# Designing a nanobody against a Cytophagales glyoxalase

The target is a glyoxalase from Cytophagales, possibly a single domain of it: MNQKDKWLLALRPEISTSPALNLAEEFQNSVLRPILKFQHERISALFQAHIQKRKVNLSGISLEARKDYVEAAFHKDLALRHQLIGLALALMTEKEWLAFSSDKELARRLNNLLVQRIQSTLP

The starting binder is a 116-residue nanobody: EVQLVESGGGQVETGGSLRLSCQASGSTLDNFRAAWFRQRPGKEREFVATIGAFTDTTTYGSSVKGRFTISRDNAKSTVYLQMNSLKPEDTAVYYCYALTSGGGSWGQGTQVTVSS

Predicted structure:
Amino acid sequence: MNQKDKWLLALRPEISTSPALNLAEEFQNSVLRPILKFQHERISALFQAHIQKRKVNLSGISLEARKDYVEAAFHKDLALRHQLIGLALALMTEKEWLAFSSDKELARRLNNLLVQRIQSTLP
Amino acid sequence: EVQLVESGGGQVETGGSLRLSCQASGSTLDNFRAAWFRQRPGKEREFVATIGAFTDTTTYGSSVKGRFTISRDNAKSTVYLQMNSLKPEDTAVYYCYALTSGGGSWGQGTQVTVSS
């Protein structure tokens, strides 16, 4: 394991999780969740910058509608989507990148986790 | 399907050391969680140690922590259990377990006997 990968693993917060039932869940719990927790503030900031640029006011609608907005924005706003995905990819080790790039299920899990994390920041 | 073969078991005196190996083969192995379990005489199979598939994070059973070390050599698709400061209570059949993309697999087991 090279020095960069050692640093990338060392910066991750600990997260208490149940034993994984399959390898995709293992990746999600041991790789994706810690990385996204580490990046939480920047993920939130990118979304806030997005709604400011679009001049969107979410304060006058239900929580359910705000969550729906986040999901739609993530899938339709290519710039936002790539910025958010890039935050996660940048912090993967070589081993993790190779696993991620070869399995579409892991990409789907990352997308879902990003949406869920942004939704959790809503009042 | 992954096949697992344990080796390195045998008889050793109290205070001694053994190194168990678990060779994984079969389909192409990329990443896998590995673990060691053991079954002591008259007891149920119990957790000994595990090493994570992607981060190599290790966790140990309380009765072996500080004495046993799990490690892996990805180039050889081999997982190890270094057992130091062995006690008669460590006498058991030791089983290798691997969780891969295809699910979990168990080895046949290897006997470890620690004499007084």

The site combines a target loop around Ile15 to Asn22 with helical surfaces that include Leu9, Leu23 to Val31, and Lys95 to Ser102. The nanobody initially engages it through Arg33 in CDR1, Ala53, Phe54 and Thr55 in CDR2, and Leu99 in CDR3. Numbering runs sequentially along each chain, without an antibody scheme.

All structures and outcomes here are computed, and none comes from an experiment. Each round changes the current lead, the best design so far, and is compared with it.

## Round 1: phenylalanine 54 to tryptophan, aspartate 56 to asparagine, leucine 99 to tryptophan, serine 101 to glutamate

Binder Phe54 rests against target Leu23, Glu26, Phe27, Val31 and Ala99, and binder Leu99 against target Asn22. Binder Asp56 and Ser101 graze target Lys95 and Leu23, respectively. What do larger rings and altered charges do here?

Prediction: Affinity is far lower in the model, which finds no reliable pose. The tryptophans may be too bulky, but the replacements cannot be judged separately.

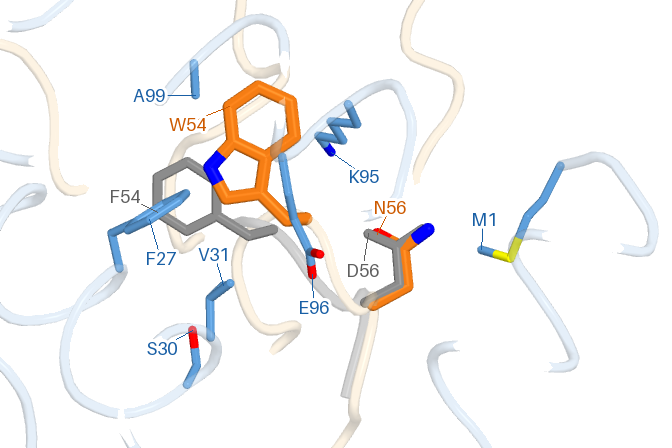
Binder positions 54 (phenylalanine to tryptophan) and 56 (aspartate to asparagine), overlaid on the earlier pose near target Phe27 and Lys95, with old side chains gray, new ones orange and target residues blue. In every panel, a dashed line is a polar contact in that particular model; the text counts only contacts that most of the models share.

## Round 2: glycine 52 to isoleucine, phenylalanine 54 to tyrosine, threonine 55 to tyrosine

Binder Gly52 brushes target Glu26, Phe54 occupies its mostly nonpolar patch, and Thr55 leans on target Leu9. How does a bulkier CDR2 fare?

Prediction: The variant is much less likely to bind, by the model, and its placement is uncertain. Crowding is one possible cause.

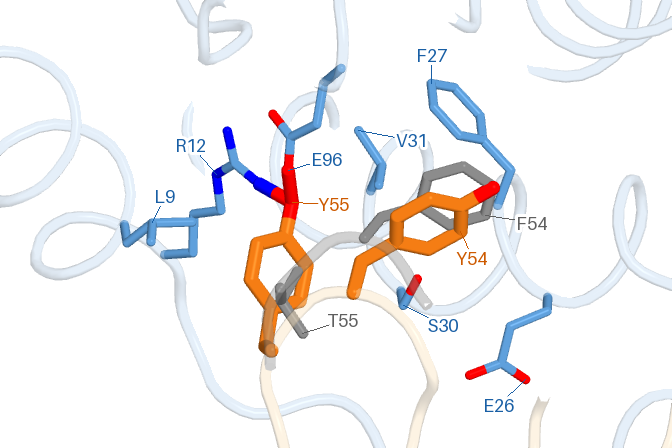
Tyrosines replacing binder Phe54 and Thr55, near target Leu9, Phe27 and Val31.

## Round 3: glycine 52 to leucine

Lacking a side chain, binder Gly52 hardly reaches target Glu26. What happens when it alone grows?

Prediction: Predicted binding is much stronger, and this becomes the lead. Leu52 packs against target Glu26, while binder Ala53 gives up its packing there. Binder Asp56 gains a salt bridge to target Lys95, and binder Leu99 reaches target Leu23. Leucine probably fills a gap and settles the neighbouring loops.

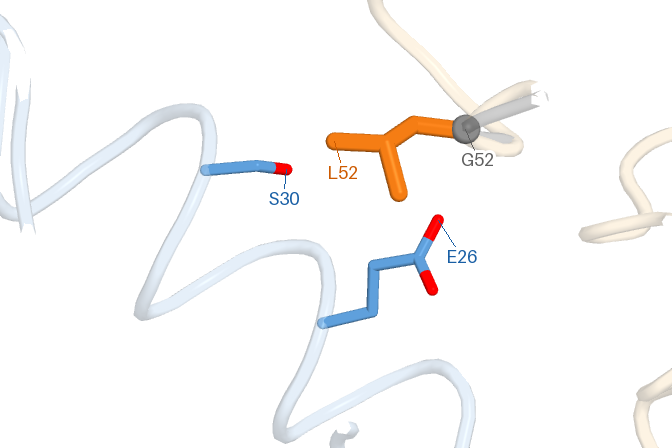
Glycine 52 to leucine in the binder, beside target Glu26 and Ser30.

## Round 4: aspartate 30 to arginine, alanine 34 to glycine, glycine 104 to lysine

None of these binder residues holds a steady contact with the target. Can changing them matter?

Prediction: Predicted affinity is higher, and all three replacements are kept. Lys104 lies against target Leu21, Arg30 skims target Ser102, and Gly34 stays out of contact. The long side chains may extend the interface, though none earns individual credit.

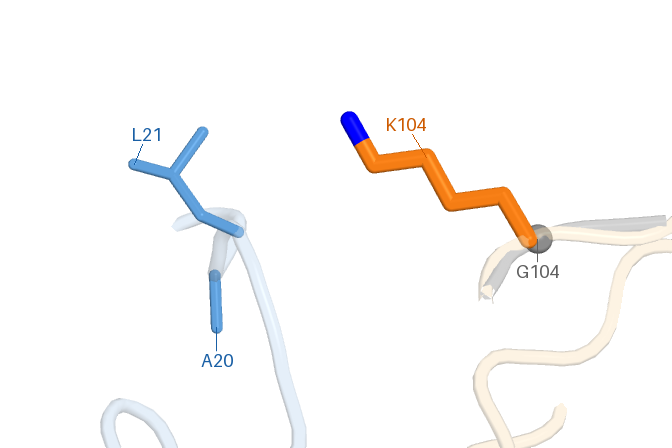
Glycine 104 to lysine in the binder, near target Ala20 and Leu21.

## Round 5: phenylalanine 32 to tyrosine, leucine 99 to asparagine, threonine 100 to alanine

Binder Leu99 now covers target Ala20, Asn22 and Leu23, while binder Phe32 and Thr100 just reach that same leucine. What follows from changing its surroundings?

Prediction: The design is far inferior by the score, with no dependable pose. Losing Leu99's nonpolar surface may contribute.

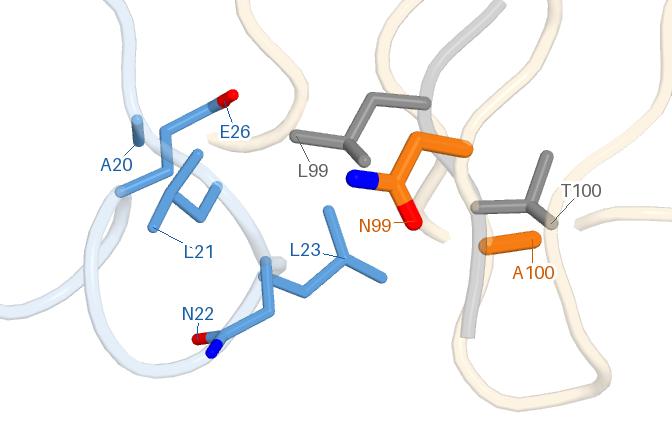
Leucine 99 to asparagine and threonine 100 to alanine in the binder, near target Asn22 and Leu23.

## Round 6: arginine 33, phenylalanine 54 and threonine 55, each to glycine

Binder Arg33 forms a salt bridge with target Glu26 and hydrogen bonds to the backbone of target Thr17 and Ser18. Binder Phe54 sits on target Leu23, Glu26, Phe27 and Ala99, and binder Thr55 on target Leu9, Ile15 and Ser30. What does removing these side chains do?

Prediction: Modelled binding is far weaker, and no convincing complex emerges. Glycine presumably sacrifices both packing and charge pairing while loosening the loops.

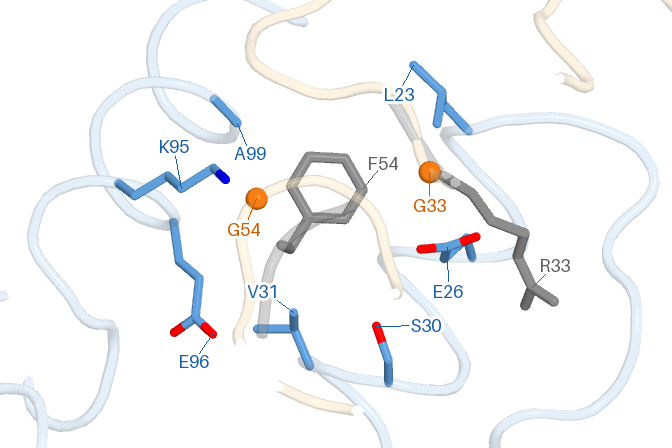
Glycines replacing binder Arg33 and Phe54, overlaid on the earlier pose near target Leu23 and Glu26.

## Round 7: asparagine 31 to tryptophan, threonine 58 to isoleucine, serine 101 to histidine, glycine 102 to serine

Binder Asn31 lightly touches target Leu23, Lys95 and Ala99, and binder Ser101 grazes target Leu23. Binder Thr58 and Gly102 have no lasting contact. How does the model respond?

Prediction: This variant is superior by the score and takes the lead with all four replacements. Trp31 packs on target Lys95, Leu98 and Ala99, while the other positions remain peripheral. Its broad ring plausibly suits this helix face, although its effect is not isolated.

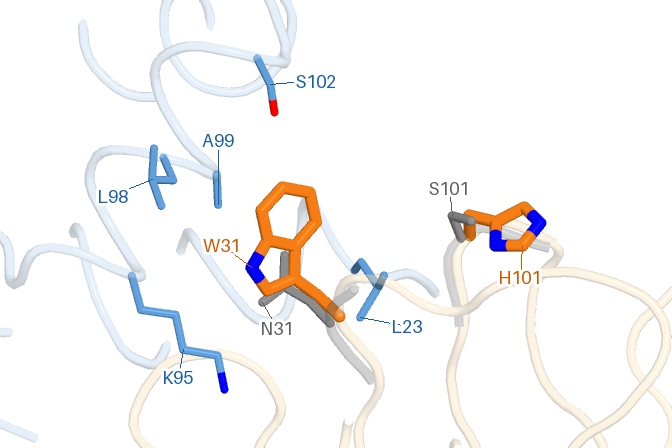
Asparagine 31 to tryptophan and serine 101 to histidine in the binder, near target Leu23, Lys95 and Leu98.

## Round 8: phenylalanine 54 to valine

Binder Phe54 spans target Leu23, Glu26, Phe27 and Ala99. How does a smaller nonpolar residue compare?

Prediction: Predicted affinity is much lower. Val54 keeps target Phe27 and Ala99 but trades Leu23 and Glu26 for Lys95 and Glu96. Binder Ala53 loses its backbone hydrogen bond to target Lys95, and binder Thr55 leaves target Leu9 and Ile15. Despite new contacts elsewhere, including with target Thr17, CDR2 seems to need the ring to sit well.

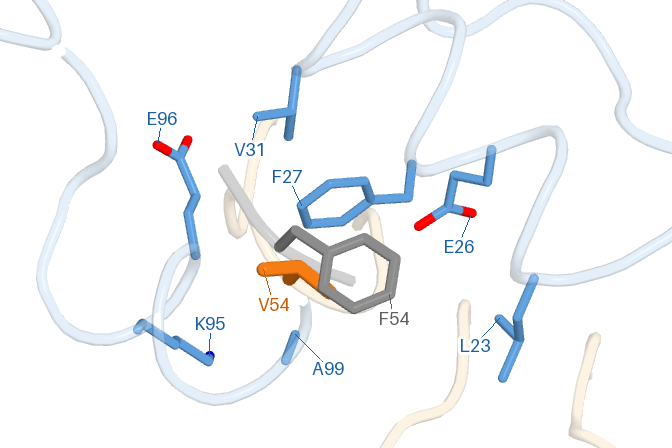
Phenylalanine 54 to valine in the binder, among target Leu23, Phe27 and Ala99.

## Round 9: threonine 59 to isoleucine

Binder Thr59 only brushes target Thr17. What does a larger, nonpolar side chain bring?

Prediction: The variant is less likely to bind, by the model. Ile59 does pack against target Thr17, so the contacts leave the decline unexplained.

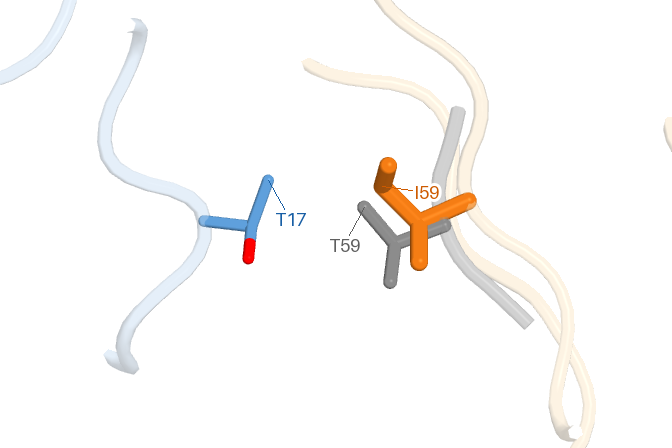
Threonine 59 to isoleucine in the binder, beside target Thr17.

## Round 10: tryptophan 31 to asparagine, leucine 52 to alanine, aspartate 56 to glycine, histidine 101 to serine

Binder Trp31 covers target Lys95, Leu98 and Ala99, binder Leu52 meets target Thr17 and Glu26, and binder Asp56 pairs with target Lys95. Binder His101 skims target Leu23. What happens when all four shrink?

Prediction: Predicted binding is far weaker. Asn31, Ala52 and Ser101 make only glancing contact, and the salt bridge at 56 disappears. Binder Arg33 also loses its hydrogen bonds to the target loop, suggesting that these contacts support one another.

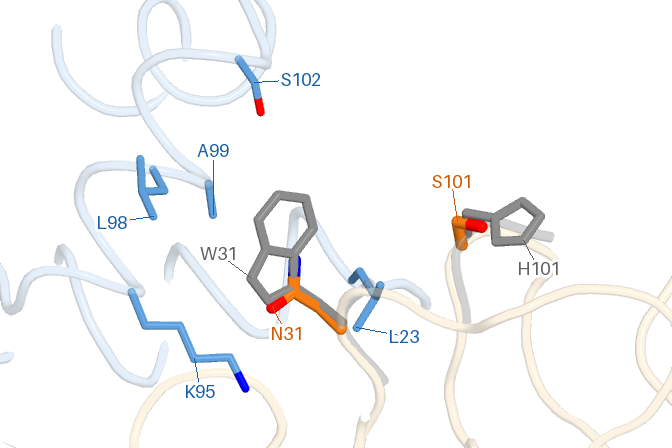
Tryptophan 31 to asparagine and histidine 101 to serine in the binder, near target Leu23, Lys95 and Leu98.

## Round 11: arginine 33 to tyrosine, phenylalanine 54 to leucine, aspartate 56 to serine, threonine 59 to phenylalanine

Binder Arg33 and Asp56 pair with target Glu26 and Lys95, Phe54 lies against target Phe27, and Thr59 grazes target Thr17. How do uncharged substitutes perform?

Prediction: They are far inferior by the score, with no trustworthy pose. Removing both salt bridges along with the ring at 54 could explain it.

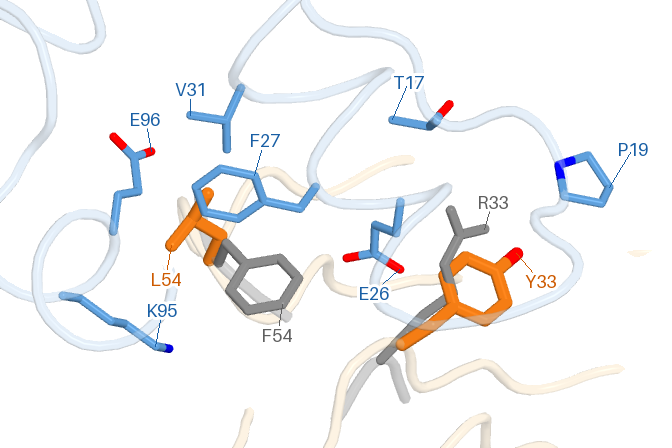
Arginine 33 to tyrosine and phenylalanine 54 to leucine in the binder, overlaid on the earlier pose near target Glu26 and Phe27.

## Round 12: threonine 50 to glutamate, aspartate 56 to arginine, threonine 59 to methionine, leucine 99 to valine

Binder Thr50 has no steady contact, and Thr59 brushes target Thr17. Binder Asp56 pairs with target Lys95, and Leu99 rests on target Ala20, Asn22 and Leu23. What results from this combination?

Prediction: Computed affinity is much lower, and the pose is unresolved. Arg56 may repel target Lys95, which already has binder Arg72 nearby.

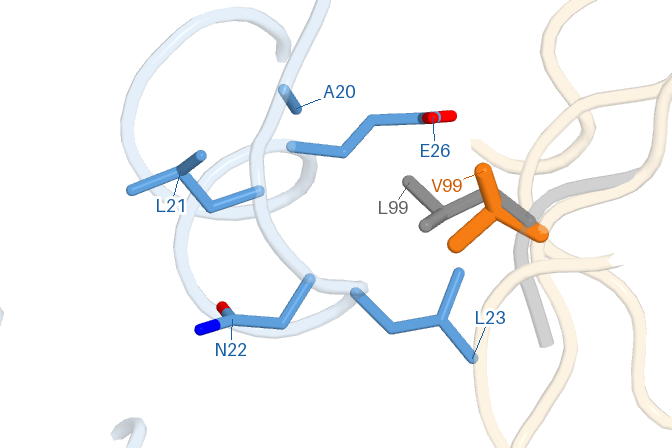
Leucine 99 to valine in the binder, overlaid on the earlier pose near target Ala20, Asn22 and Leu23.

## Round 13: leucine 99 to glutamine

Binder Leu99 packs against target Ala20, Asn22 and Leu23. How does a polar residue of similar size do?

Prediction: By the model, the variant is far less likely to bind. Gln99 retains target Asn22 and Leu23 but not Ala20. Binder Arg33 shifts its hydrogen bonding from the backbone of target Thr17 and Ser18 to that of Ala20, and binder Leu52 leaves Thr17. Leucine's shape and nonpolar surface may hold this region in register.

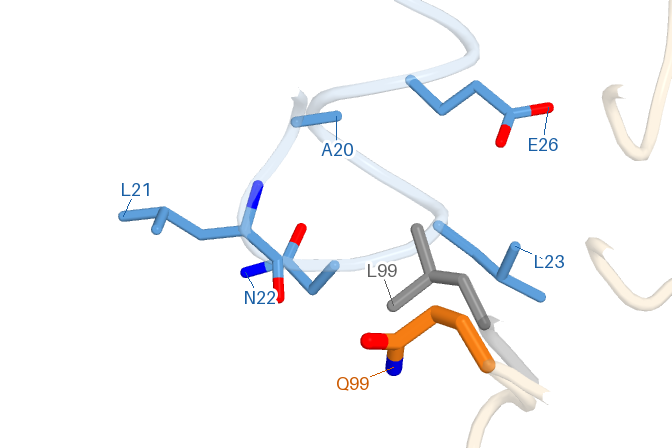
Leucine 99 to glutamine in the binder, beside target Ala20, Asn22 and Leu23.

## Round 14: tryptophan 31 to asparagine, arginine 33 to glutamine, glycine 34 to alanine

Binder Trp31 lies on the target's Lys95 helix, Arg33 links target Glu26 with the Thr17 loop, and Gly34 has no stable contact. What does this CDR1 achieve?

Prediction: Modelled binding is weaker. Asn31 barely reaches the helix, and Gln33 offers only a hydrogen bond to target Glu26. Binder Phe54 adds a backbone bond to that glutamate, but binder Leu52 and Thr55 lose target Thr17 and Ile15. Neutral polar contacts apparently compensate only in part.

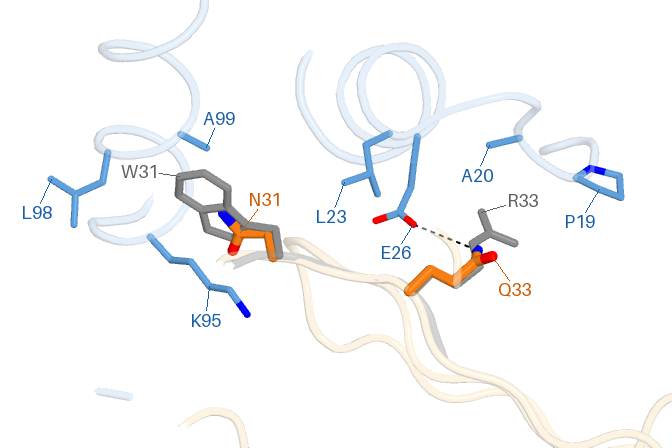
Arginine 33 to glutamine and tryptophan 31 to asparagine in the binder, near target Glu26 and Lys95.

## Round 15: arginine 33 to glutamine, leucine 99 to lysine, histidine 101 to arginine

Binder Arg33 pairs with target Glu26, Leu99 covers target Ala20, Asn22 and Leu23, and His101 grazes target Leu23. What if positive charge moves from CDR1 to CDR3?

Prediction: Predicted affinity is far lower, with no settled pose. Gln33 keeps a pose in round 14, which casts suspicion on the CDR3 replacements.

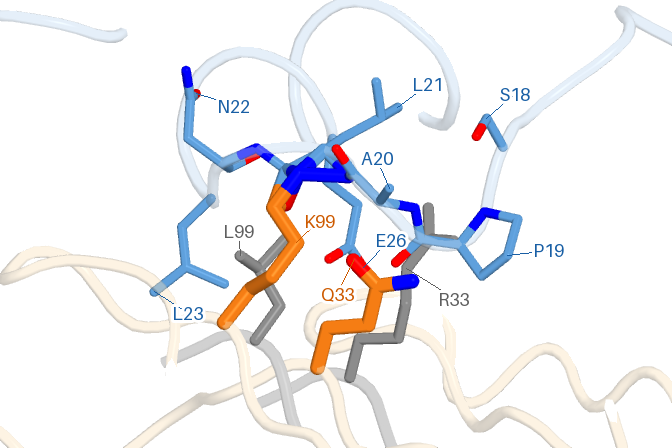
Arginine 33 to glutamine and leucine 99 to lysine in the binder, near target Asn22, Leu23 and Glu26.

## Round 16: threonine 55 to valine

Binder Thr55 nestles against target Leu9, Ile15 and Ser30. What does swapping its hydroxyl for a methyl do?

Prediction: The design is inferior by the score. Val55 only skims those residues and target Arg12, Val31 and Glu96, although binder Thr59 gains a hydrogen bond to target Thr17. The hydroxyl may suit this partly polar spot.

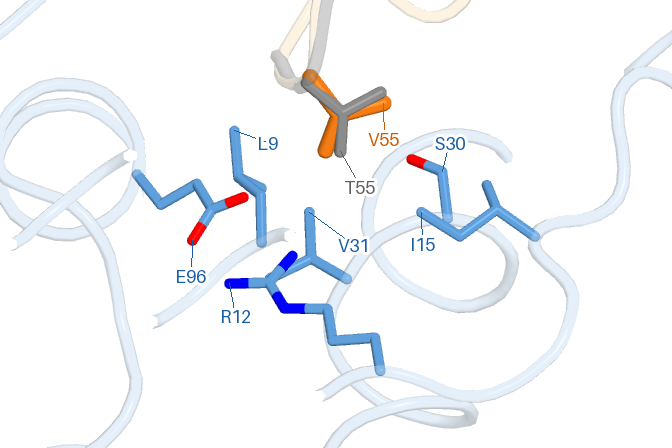
Threonine 55 to valine in the binder, near target Leu9, Ile15 and Ser30.

## Round 17: leucine 52 to glutamate, alanine 53 to tyrosine, threonine 55 to leucine, leucine 99 to phenylalanine

Binder Leu52 meets target Thr17 and Glu26, and Ala53 makes backbone hydrogen bonds with target Glu26 and Lys95. Binder Thr55 and Leu99 pack around target Ile15 and Asn22, respectively. How are added bulk and charge received?

Prediction: Computed binding is much weaker, and no pose is credible. Glu52 may repel target Glu26, and the larger residues may crowd the site.

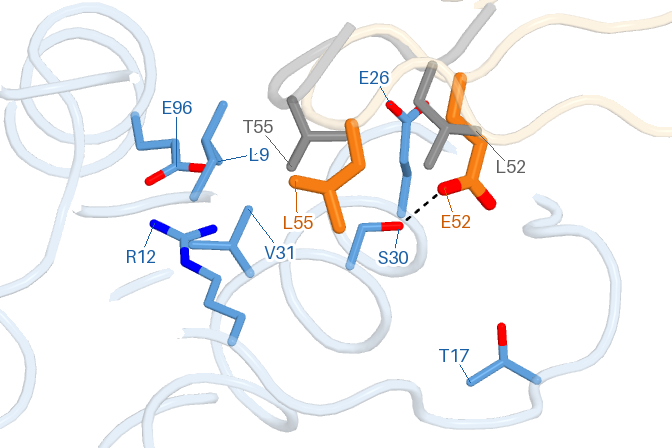
Threonine 55 to leucine and leucine 52 to glutamate in the binder, near target Leu9, Thr17 and Glu26.

## Round 18: phenylalanine 32 to leucine, threonine 55 to valine, threonine 57 to histidine, tyrosine 97 to histidine

Binder Thr55 packs on target Leu9, Ile15 and Ser30. The others touch lightly: binder Phe32 at target Leu23, Thr57 at target Ile15 and Thr17, and Tyr97 at target Ala20. What is the combined effect?

Prediction: The variant is much less likely to bind, by the model, which cannot place it reliably. Val55 alone costs less, so the other replacements probably contribute, perhaps by reshaping the loops.

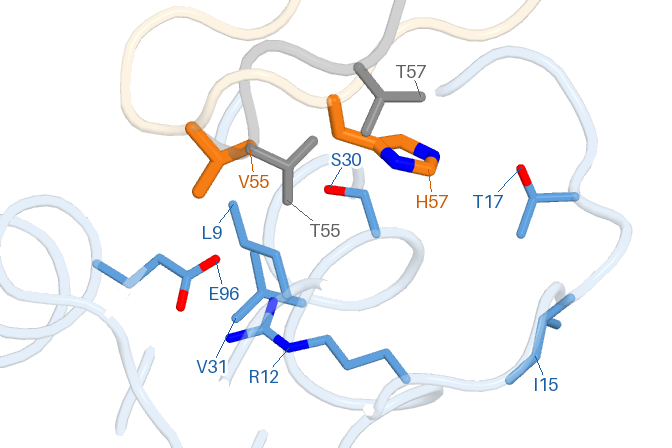
Threonine 55 to valine and threonine 57 to histidine in the binder, near target Ile15 and Thr17.

## Round 19: tryptophan 31 to leucine, leucine 52 to lysine, leucine 99 to lysine

Binder Trp31 lies on target Lys95, Leu98 and Ala99, Leu52 on target Thr17 and Glu26, and Leu99 on target Ala20, Asn22 and Leu23. How do lysines fare near the target's glutamate?

Prediction: Predicted affinity is far lower, without a well-defined pose. Any charge attraction seems unable to offset the changed packing.

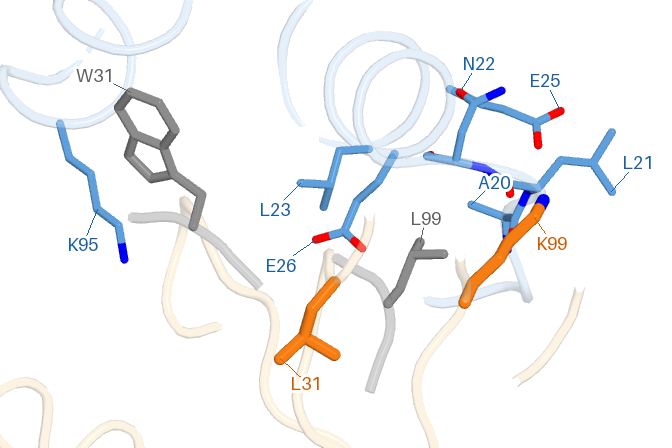
Tryptophan 31 to leucine and leucine 99 to lysine in the binder, overlaid on the earlier pose near target Leu23, Glu26 and Lys95.

## The final design and what the target favors

The best design comes from round 7 and includes the replacements of rounds 3 and 4. Its predicted binding is far stronger than the starting nanobody's, and its interface is modelled with confidence.

Its sequence is: EVQLVESGGGQVETGGSLRLSCQASGSTLRWFRGAWFRQRPGKEREFVATILAFTDTITYGSSVKGRFTISRDNAKSTVYLQMNSLKPEDTAVYYCYALTHSGKSWGQGTQVTVSS

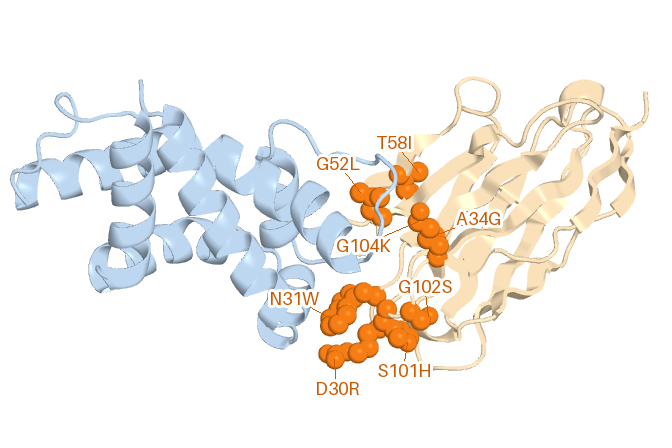
The final complex, with the target pale blue, the binder pale orange and side chains that differ from the start as orange spheres.

The predictions favor a CDR2 with Leu52 against target Thr17 and Glu26, Phe54 on the patch around target Leu23 and Phe27, and small, polar Thr55 beside target Leu9, Ile15 and Ser30. In CDR3 they favor nonpolar Leu99 on target Ala20, Asn22 and Leu23. Single replacements support each of these choices.

Evidence from combined replacements also favors Arg33 for target Glu26 and the loop backbone, Asp56 for target Lys95, and a broad ring at binder position 31 over target Lys95, Leu98 and Ala99. Binder Ala53 contributes backbone hydrogen bonds to target Glu26 and Lys95.

The predictions argue against shrinking the binder's Phe54, making Leu99 polar, removing the salt bridges or putting a charge at position 52. Extra nonpolar contact is not automatically rewarded either, since threonine is preferred to valine at binder position 55 and to isoleucine at 59.